The target is a bacterial protein annotated as a plasmid stabilization system, a family best known for the toxins of toxin-antitoxin pairs.

Target sequence: MVIKYKPKFERELKTIFDFIAKDSLSRAREFRNELIAKIERTAQTPLICRKSINFDDESIRDLIFKSYVIPYAIENGAIYVLGIYKANEWQA

The binder is an antibody Fv, a heavy-chain variable domain paired with a light-chain one. Residues are numbered straight along each chain, not by an antibody scheme.

Starting design: VH: QVQLQQSGAELVKPGASVKISCKASGVTSTDNVINWVKQRPGKGLEWIGQINTYNGKTNYNGKFKGKATLTADKSSSTAYMQLSSLSSEDSAVYFCAREEKIIGTLIMIYWGQGTSVTVSS VL: DIQMTQTTSSLSASLGDRVTISCRASQDISLDLNWYQQKPDGTVKLLIYYARQLQSGVPSRFSGSGSGTDYSLTISNLEQEDIATYFCQQSFSIPYTFGGGTKLEIK

A model of the two together, with the target as the first chain:
Amino acid sequence: MVIKYKPKFERELKTIFDFIAKDSLSRAREFRNELIAKIERTAQTPLICRKSINFDDESIRDLIFKSYVIPYAIENGAIYVLGIYKANEWQA
Amino acid sequence: QVQLQQSGAELVKPGASVKISCKASGVTSTDNVINWVKQRPGKGLEWIGQINTYNGKTNYNGKFKGKATLTADKSSSTAYMQLSSLSSEDSAVYFCAREEKIIGTLIMIYWGQGTSVTVSS
Amino acid sequence: DIQMTQTTSSLSASLGDRVTISCRASQDISLDLNWYQQKPDGTVKLLIYYARQLQSGVPSRFSGSGSGTDYSLTISNLEQEDIATYFCQQSFSIPYTFGGGTKLEIK
């Protein structure tokens, strides 16, 4: 499936990446690479993840990666990655 | 829209110096990093270095230390590159390019039109 | 320094063809690989970043692939406007380095 990253996701990932990179650029790259790989695998079976806890729309699902939640929407044969946040820090 | 405007072509003699400018417009960020890239026919592209026009911080390719000097004017968002002790090897097109970071990857997203420098004997 | 190698310096293809341009790094660059297009008039633009991500405004017939040391740019349904030279560039470590370029021509 085609994957599209929304600007909010890109900004939020940049913040997380930069935070990790203060201690280790290598660990920041590993985090990014593992996250993107998991999103790509999810695009193979997009309904396998649970319904989003923070969105009132059945087409929006939550991908869990480590302590982060990655909401995504399934629409028009594409997956739209909407954001990334810590599980205890909800923000629509 | 971000645009980069470079100064015009230069024809110079060996041993002289030249200073090329790169003016960024549409920039309001505290991180305006301008990269400089050399292109000789048949040699491809070489990264010279970079400067943050806001705080003046520089990084150089070691091959160009002593050849290139990067400076900036914060008030005009203009980066400068001075090339010293010019020789025929310095004849090239020089690009400036604005850096951004997307998904932890550094990219040269906007490029200037290039400045041709010809060193004639 | 990380050496970037594009073994094909020139490539000739027909309109509508699928072409693939290869780029090899002298070490693992962790997907920190970008592709640039230089038109005959000298103008340069970003096509692909992070090895596989299509830059905004770039036609979907462009795609990137690869990992580790081996990367590729693919152009499907080649068009006249795709006549250009294509460069890979690593952004893994300073100094940033470019491949030697692959000039694409229409036969």

This design sits across two target helices. One presents F9, E10, L13, K14, F17 and D18; the other presents R29, R32, N33, I36 and E40. Target Y5, on a strand, lies at the edge.

The heavy chain reaches the target through CDR-H3. K101 packs against F17 and forms a salt bridge with D18, I103 packs on L13, and I103, G104 and T105 all hydrogen-bond to R32. The light chain uses all three of its loops. In CDR-L1, S30 bonds to R32 and N33, while D32 forms salt bridges with R29 and R32. In CDR-L2, Y50 covers R32 and I36 and bonds to N33, R52 pairs with E40, and Q53 rests on Y5. In CDR-L3, F92 packs on R29 and bonds to it through its backbone.

Structures and verdicts here are all computed: each call on binding is a prediction drawn from a modelled interface, not a measurement. Each design below changes the current lead, which is replaced only when a design is predicted to beat it.

## Light-chain S30K

S30, in CDR-L1, made a backbone hydrogen bond to target R32 and a side-chain hydrogen bond to N33. The mutation put a long, positively charged lysine there.

The design is expected to be a much weaker binder than the starting design, which remained the current lead. The model found no reliable placement for K30, so its contacts can't be read. A likely reason is charge: the lysine would sit near R29 and R32, both also positive.

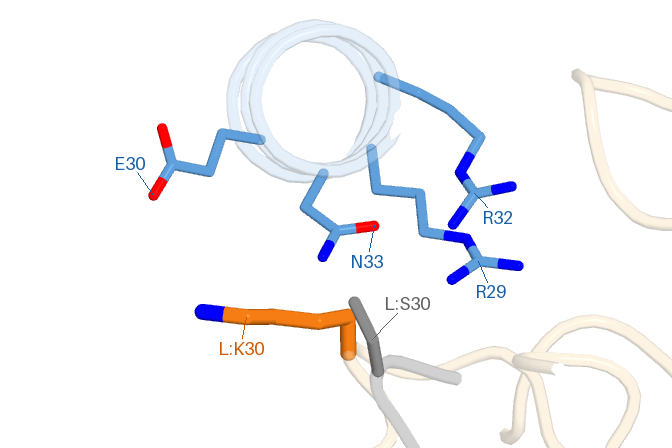
Light-chain S30K near target residues R29, E30, R32 and N33, with the old side chain in gray, the new one in orange and the target in blue. Here and below, any dashes link polar atoms that lie close in one sampled model; the text follows the consensus of the predictions, so the two can differ.

## Heavy-chain I102R

I102 sits in CDR-H3 and had only a marginal contact with target E10. The mutation swapped this greasy side chain for a positively charged arginine.

This one is predicted to bind more tightly, and it became the current lead. R102 itself still only grazed E10, but its neighbors shifted: K101 now packed on K14, and I103 gained packing on Y5 and a backbone hydrogen bond to E10. Light-chain Q53 lost its packing on Y5. Arginine's charge is opposite to that of E10, which may help, although no salt bridge was modelled.

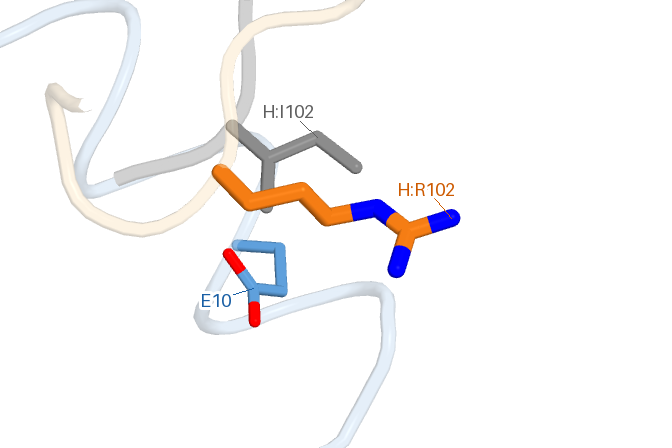
Heavy-chain I102R beside target residue E10.

## Heavy-chain I103R

In the new lead, I103 packed on target Y5, E10, R32 and I36, and its backbone bonded to E10. Here it too became arginine, one position along from the previous change.

The mutation is predicted to be severely damaging, so the lead stayed as it was. No trustworthy pose emerged for R103. The probable problem is a charged side chain in a spot where a nonpolar one had packed against Y5 and I36.

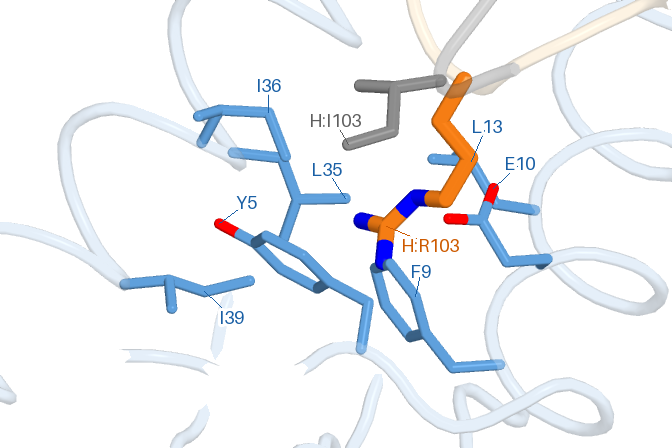
Heavy-chain I103R, laid onto the earlier design's pose, with target residues Y5, F9, E10, L13, L35, I36 and I39.

## Light-chain D32R + F92G

D32, in CDR-L1, formed salt bridges with target R29 and R32. F92, in CDR-L3, packed on R29 and bonded to it through its backbone. The pair of mutations reversed the charge at 32 and removed the side chain at 92.

The double mutant is predicted to impair binding badly, and the lead was kept. Neither new residue was placed with confidence. Setting a positive charge against two arginines probably hurts, but this design alone can't divide the blame between the two changes.

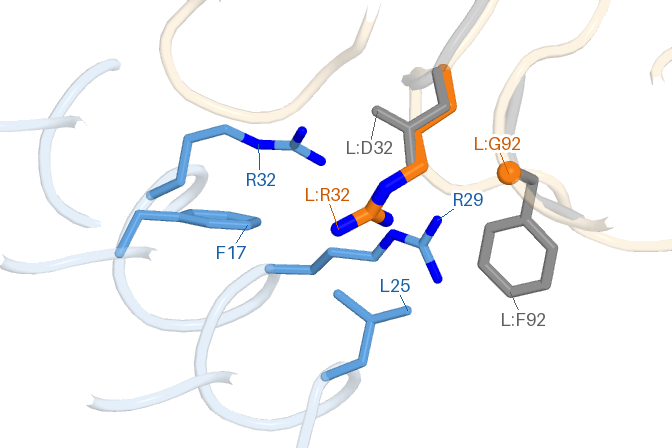
Light-chain D32R and F92G, laid onto the earlier design's pose, with target residues F17, L25, R29 and R32.

## Light-chain S30V

Position 30 came up again, with the serine still bonding to target R32 and N33. Valine is uncharged, and unlike serine it has no polar group on its side chain.

The design is predicted to bind far more weakly than the lead, which didn't change. V30 kept only slight contact with R32 and N33, and both hydrogen bonds were gone. The side-chain bond to N33 could not survive, because valine can't form one.

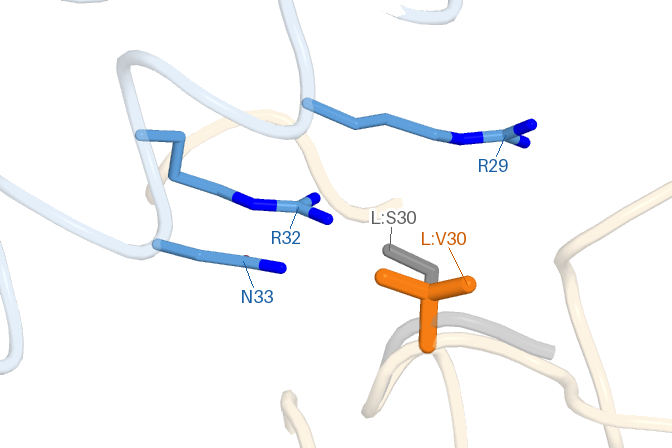
Light-chain S30V with target residues R29, R32 and N33.

## Light-chain S30N

Asparagine is a gentler replacement for the same serine: polar, uncharged and able to hydrogen-bond, though somewhat larger.

Even so, the design underperforms the lead in silico, by a clear margin but a smaller one than the lysine and valine versions. The lead carried on unchanged. N30 was modelled with the same bonds as S30, to R32 and N33, so the contacts don't explain the drop.

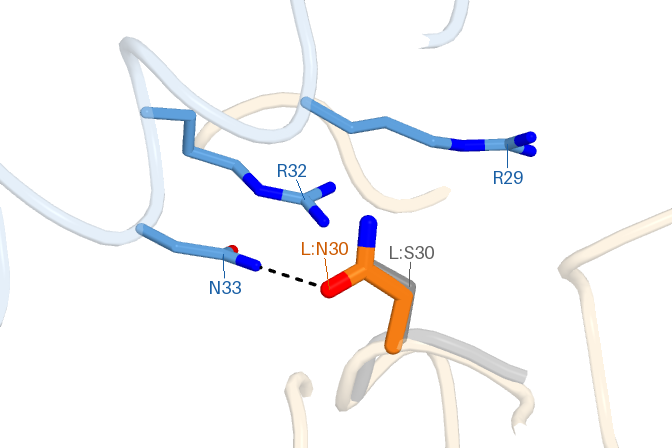
Light-chain S30N with target residues R29, R32 and N33.

## Light-chain D32F

This mutation changed D32 alone, replacing the acid that paired with target R29 and R32 with a large, uncharged aromatic.

It is predicted to be highly damaging, and the lead held. F32 had no dependable pose. Phenylalanine can't form a salt bridge, so losing the negative charge opposite two arginines is the likeliest cause.

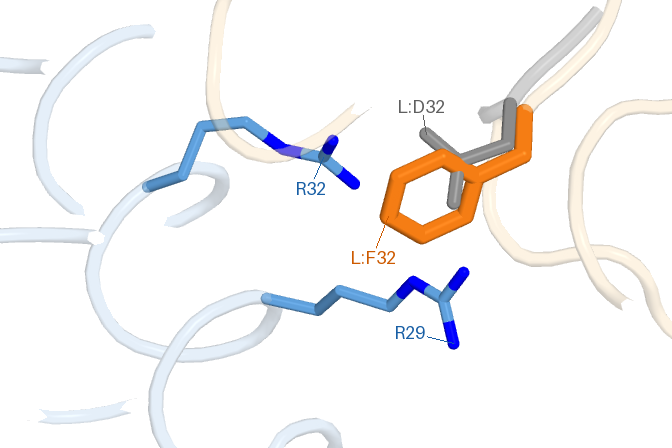
Light-chain D32F, laid onto the earlier design's pose, with target residues R29 and R32.

## Heavy-chain T105Q + light-chain F92D

T105, in CDR-H3, hydrogen-bonded to target R32, while light-chain F92 packed on R29. The first mutation lengthened a polar side chain, and the second traded an aromatic ring for a small acid.

Together they are expected to make a much weaker binder, so neither was carried forward. Both residues lacked a confident placement. Aspartate has no ring to pack on R29, which may matter, but the share due to T105Q is unknown.

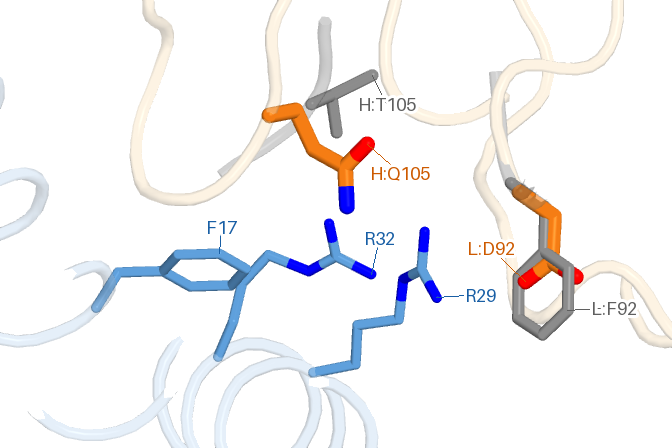
Light-chain F92D and heavy-chain T105Q, laid onto the earlier design's pose, with target residues F17, R29 and R32.

## Light-chain Y50D

Y50, in CDR-L2, packed on target R32 and I36 and hydrogen-bonded to N33. Aspartate is much smaller and negatively charged.

The design is predicted to bind far more weakly, leaving the lead in place. D50 could not be positioned reliably. Its charge might have been expected to suit R32, but it offers no aromatic surface to cover R32 and I36, and that loss probably dominates.

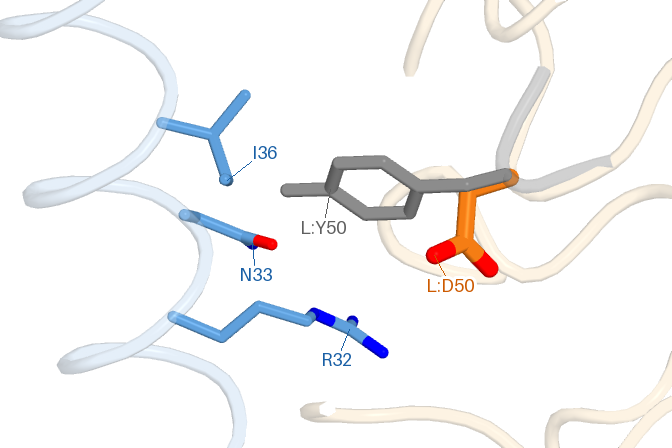
Light-chain Y50D, laid onto the earlier design's pose, with target residues R32, N33 and I36.

## Heavy-chain K101I + light-chain D32F

Heavy-chain K101 packed on target K14 and formed a salt bridge with D18; light-chain D32 paired with R29 and R32. Both charged residues became nonpolar.

The combination underperforms the lead in silico by a wide margin, and the lead stood. Neither residue had a credible pose. D32F was already predicted to be highly damaging by itself, so this result says little about K101I.

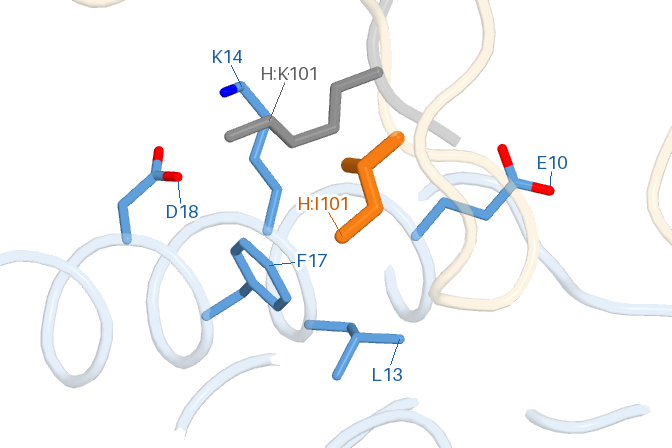
Heavy-chain K101I with target residues E10, L13, K14, F17 and D18.

## Heavy-chain G104R + light-chain F92Y

G104, in CDR-H3, touched target R32 through a backbone hydrogen bond. F92 packed on R29 across the interface. One mutation added a long, charged side chain where there had been none; the other only added a hydroxyl to the ring.

The pair is predicted to impair binding severely, and the lead was retained. Neither residue was confidently placed. Arginine's positive charge close to R32 is a plausible culprit, but the two changes were not separated.

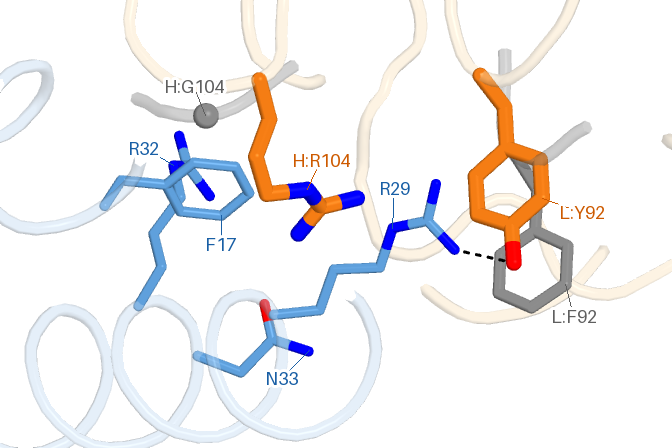
Heavy-chain G104R and light-chain F92Y with target residues F17, R29, R32 and N33.

## Light-chain F92W

Tryptophan keeps the aromatic character of F92, which packed on target R29, but is bulkier.

The mutation is predicted to be strongly damaging, so phenylalanine stayed in the lead. W92 kept both the packing and the backbone bond to R29. The differences lay nearby: S30 lost its backbone bond to R32, and heavy-chain I103 gave up packing on R32 while gaining some on L13. The extra bulk may have disturbed these neighbors.

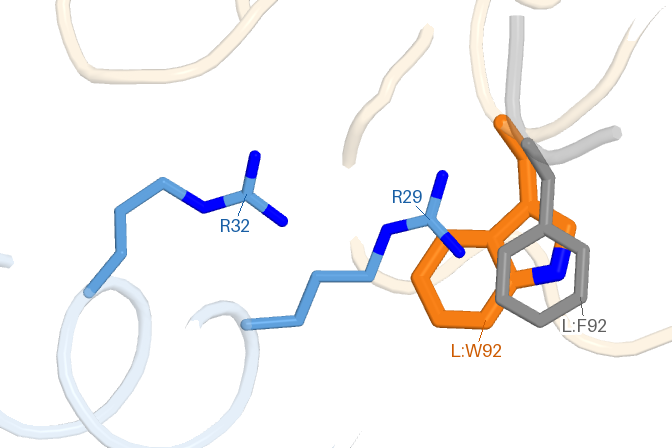
Light-chain F92W with target residues R29 and R32.

## Light-chain F92D

Here the aspartate seen earlier beside T105Q was tested alone, again replacing the ring that packed on target R29.

By itself it is expected to give a much weaker binder, and the lead was untouched. D92 had no reliable pose. An acid near R29 might sound attractive, yet it can't replace the ring's packing, which is the likely loss.

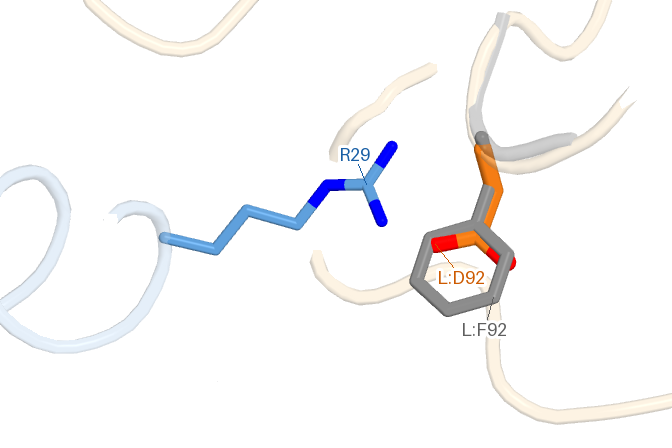
Light-chain F92D, laid onto the earlier design's pose, with target residue R29.

## Heavy-chain I103L

I103 packed on target Y5, E10, R32 and I36, with a backbone bond to E10. Leucine is equally nonpolar and the same size, but branches differently.

The design outperforms the lead in silico and took its place. L103 still packed on Y5, E10 and I36 and kept the bond to E10. Its packing on R32 gave way to a backbone hydrogen bond to that residue. Leucine's shape may simply suit this nonpolar spot better.

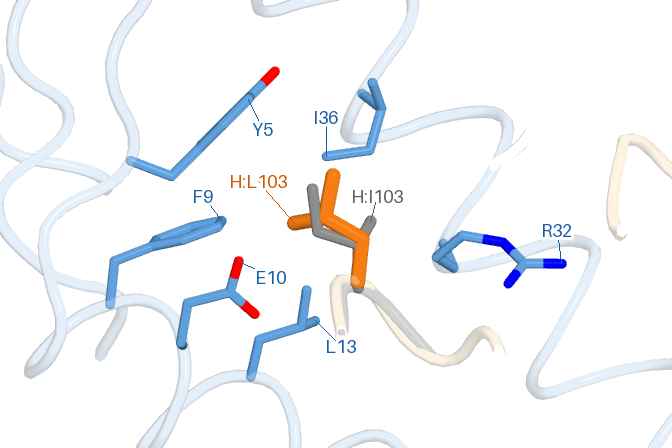
Heavy-chain I103L with target residues Y5, F9, E10, L13, R32 and I36.

## Heavy-chain K101I + G104M

K101 packed on target K14 and held a salt bridge with D18, while G104 offered only a backbone bond to R32. These mutations removed a charge at 101 and added a long, flexible, nonpolar side chain at 104.

Together they are predicted to be advantageous, and the design became the current lead. I101 had no lasting contact with the target, so the salt bridge was gone. M104 packed on L13, K14 and F17 and kept the backbone bond to R32, while light-chain L31 now packed on N33. The new nonpolar contact probably outweighs the lost charge pair, though the two mutations were never tested apart.

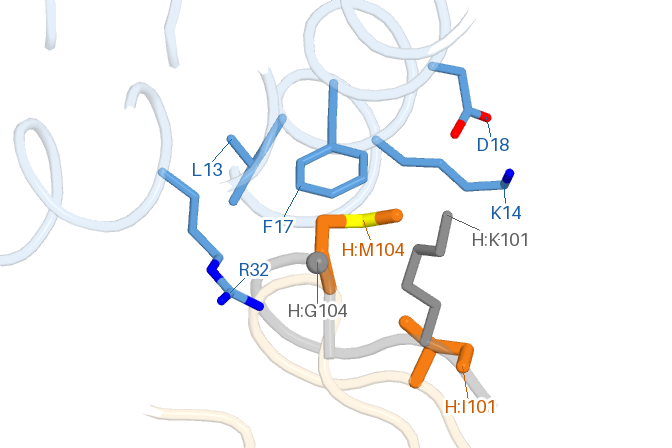
Heavy-chain G104M and K101I with target residues L13, K14, F17, D18 and R32.

## The final design

The last lead is also the best overall. It carries K101I, I102R, I103L and G104M, all in CDR-H3, with the light chain unchanged, and is predicted to bind far more tightly than the starting design.

Final design: VH: QVQLQQSGAELVKPGASVKISCKASGVTSTDNVINWVKQRPGKGLEWIGQINTYNGKTNYNGKFKGKATLTADKSSSTAYMQLSSLSSEDSAVYFCAREEIRLMTLIMIYWGQGTSVTVSS VL: DIQMTQTTSSLSASLGDRVTISCRASQDISLDLNWYQQKPDGTVKLLIYYARQLQSGVPSRFSGSGSGTDYSLTISNLEQEDIATYFCQQSFSIPYTFGGGTKLEIK

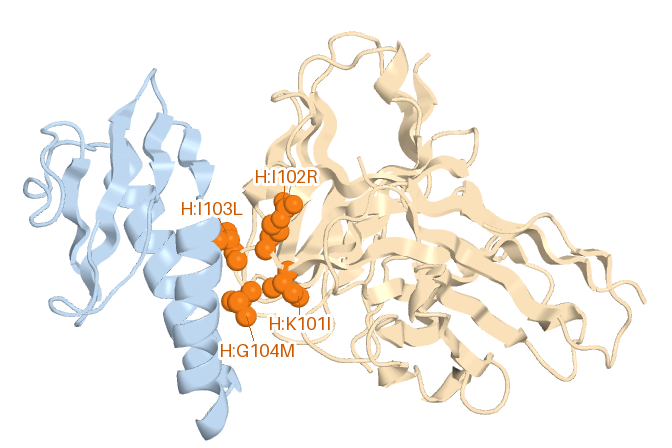
The whole final complex, with the target in pale blue, the binder in pale orange and the side chains that differ from the start as orange spheres.

## What this target wants from a binder

The predictions favor a light chain that answers the target's positive patch at R29 and R32. Position 32 should stay acidic: the one clean test there removed the charge and was predicted to be highly damaging. Position 92 favors phenylalanine. Aspartate and the bulkier tryptophan each fared badly alone, while glycine and tyrosine were tried only alongside other changes. Position 30 favors a small serine, since lysine, valine and even asparagine were all predicted to be worse. Position 50 favors tyrosine over aspartate, in keeping with its packing on R32 and I36.

The heavy chain's job is to supply nonpolar contact through CDR-H3. Position 103 wants a nonpolar side chain, leucine ahead of isoleucine, and not arginine. Position 104 appears to welcome methionine against L13 and F17, and K101 seems dispensable once it is there, but those two changes came as a pair. Arginine suits position 102, near E10, yet the same residue one step along at 103 was predicted to be severely damaging, so added positive charge needs careful placing.

Some questions stay open. T105Q and G104R appeared only in failing pairs, and light-chain R52 and Q53, both modelled against E40 in the final design, were never varied.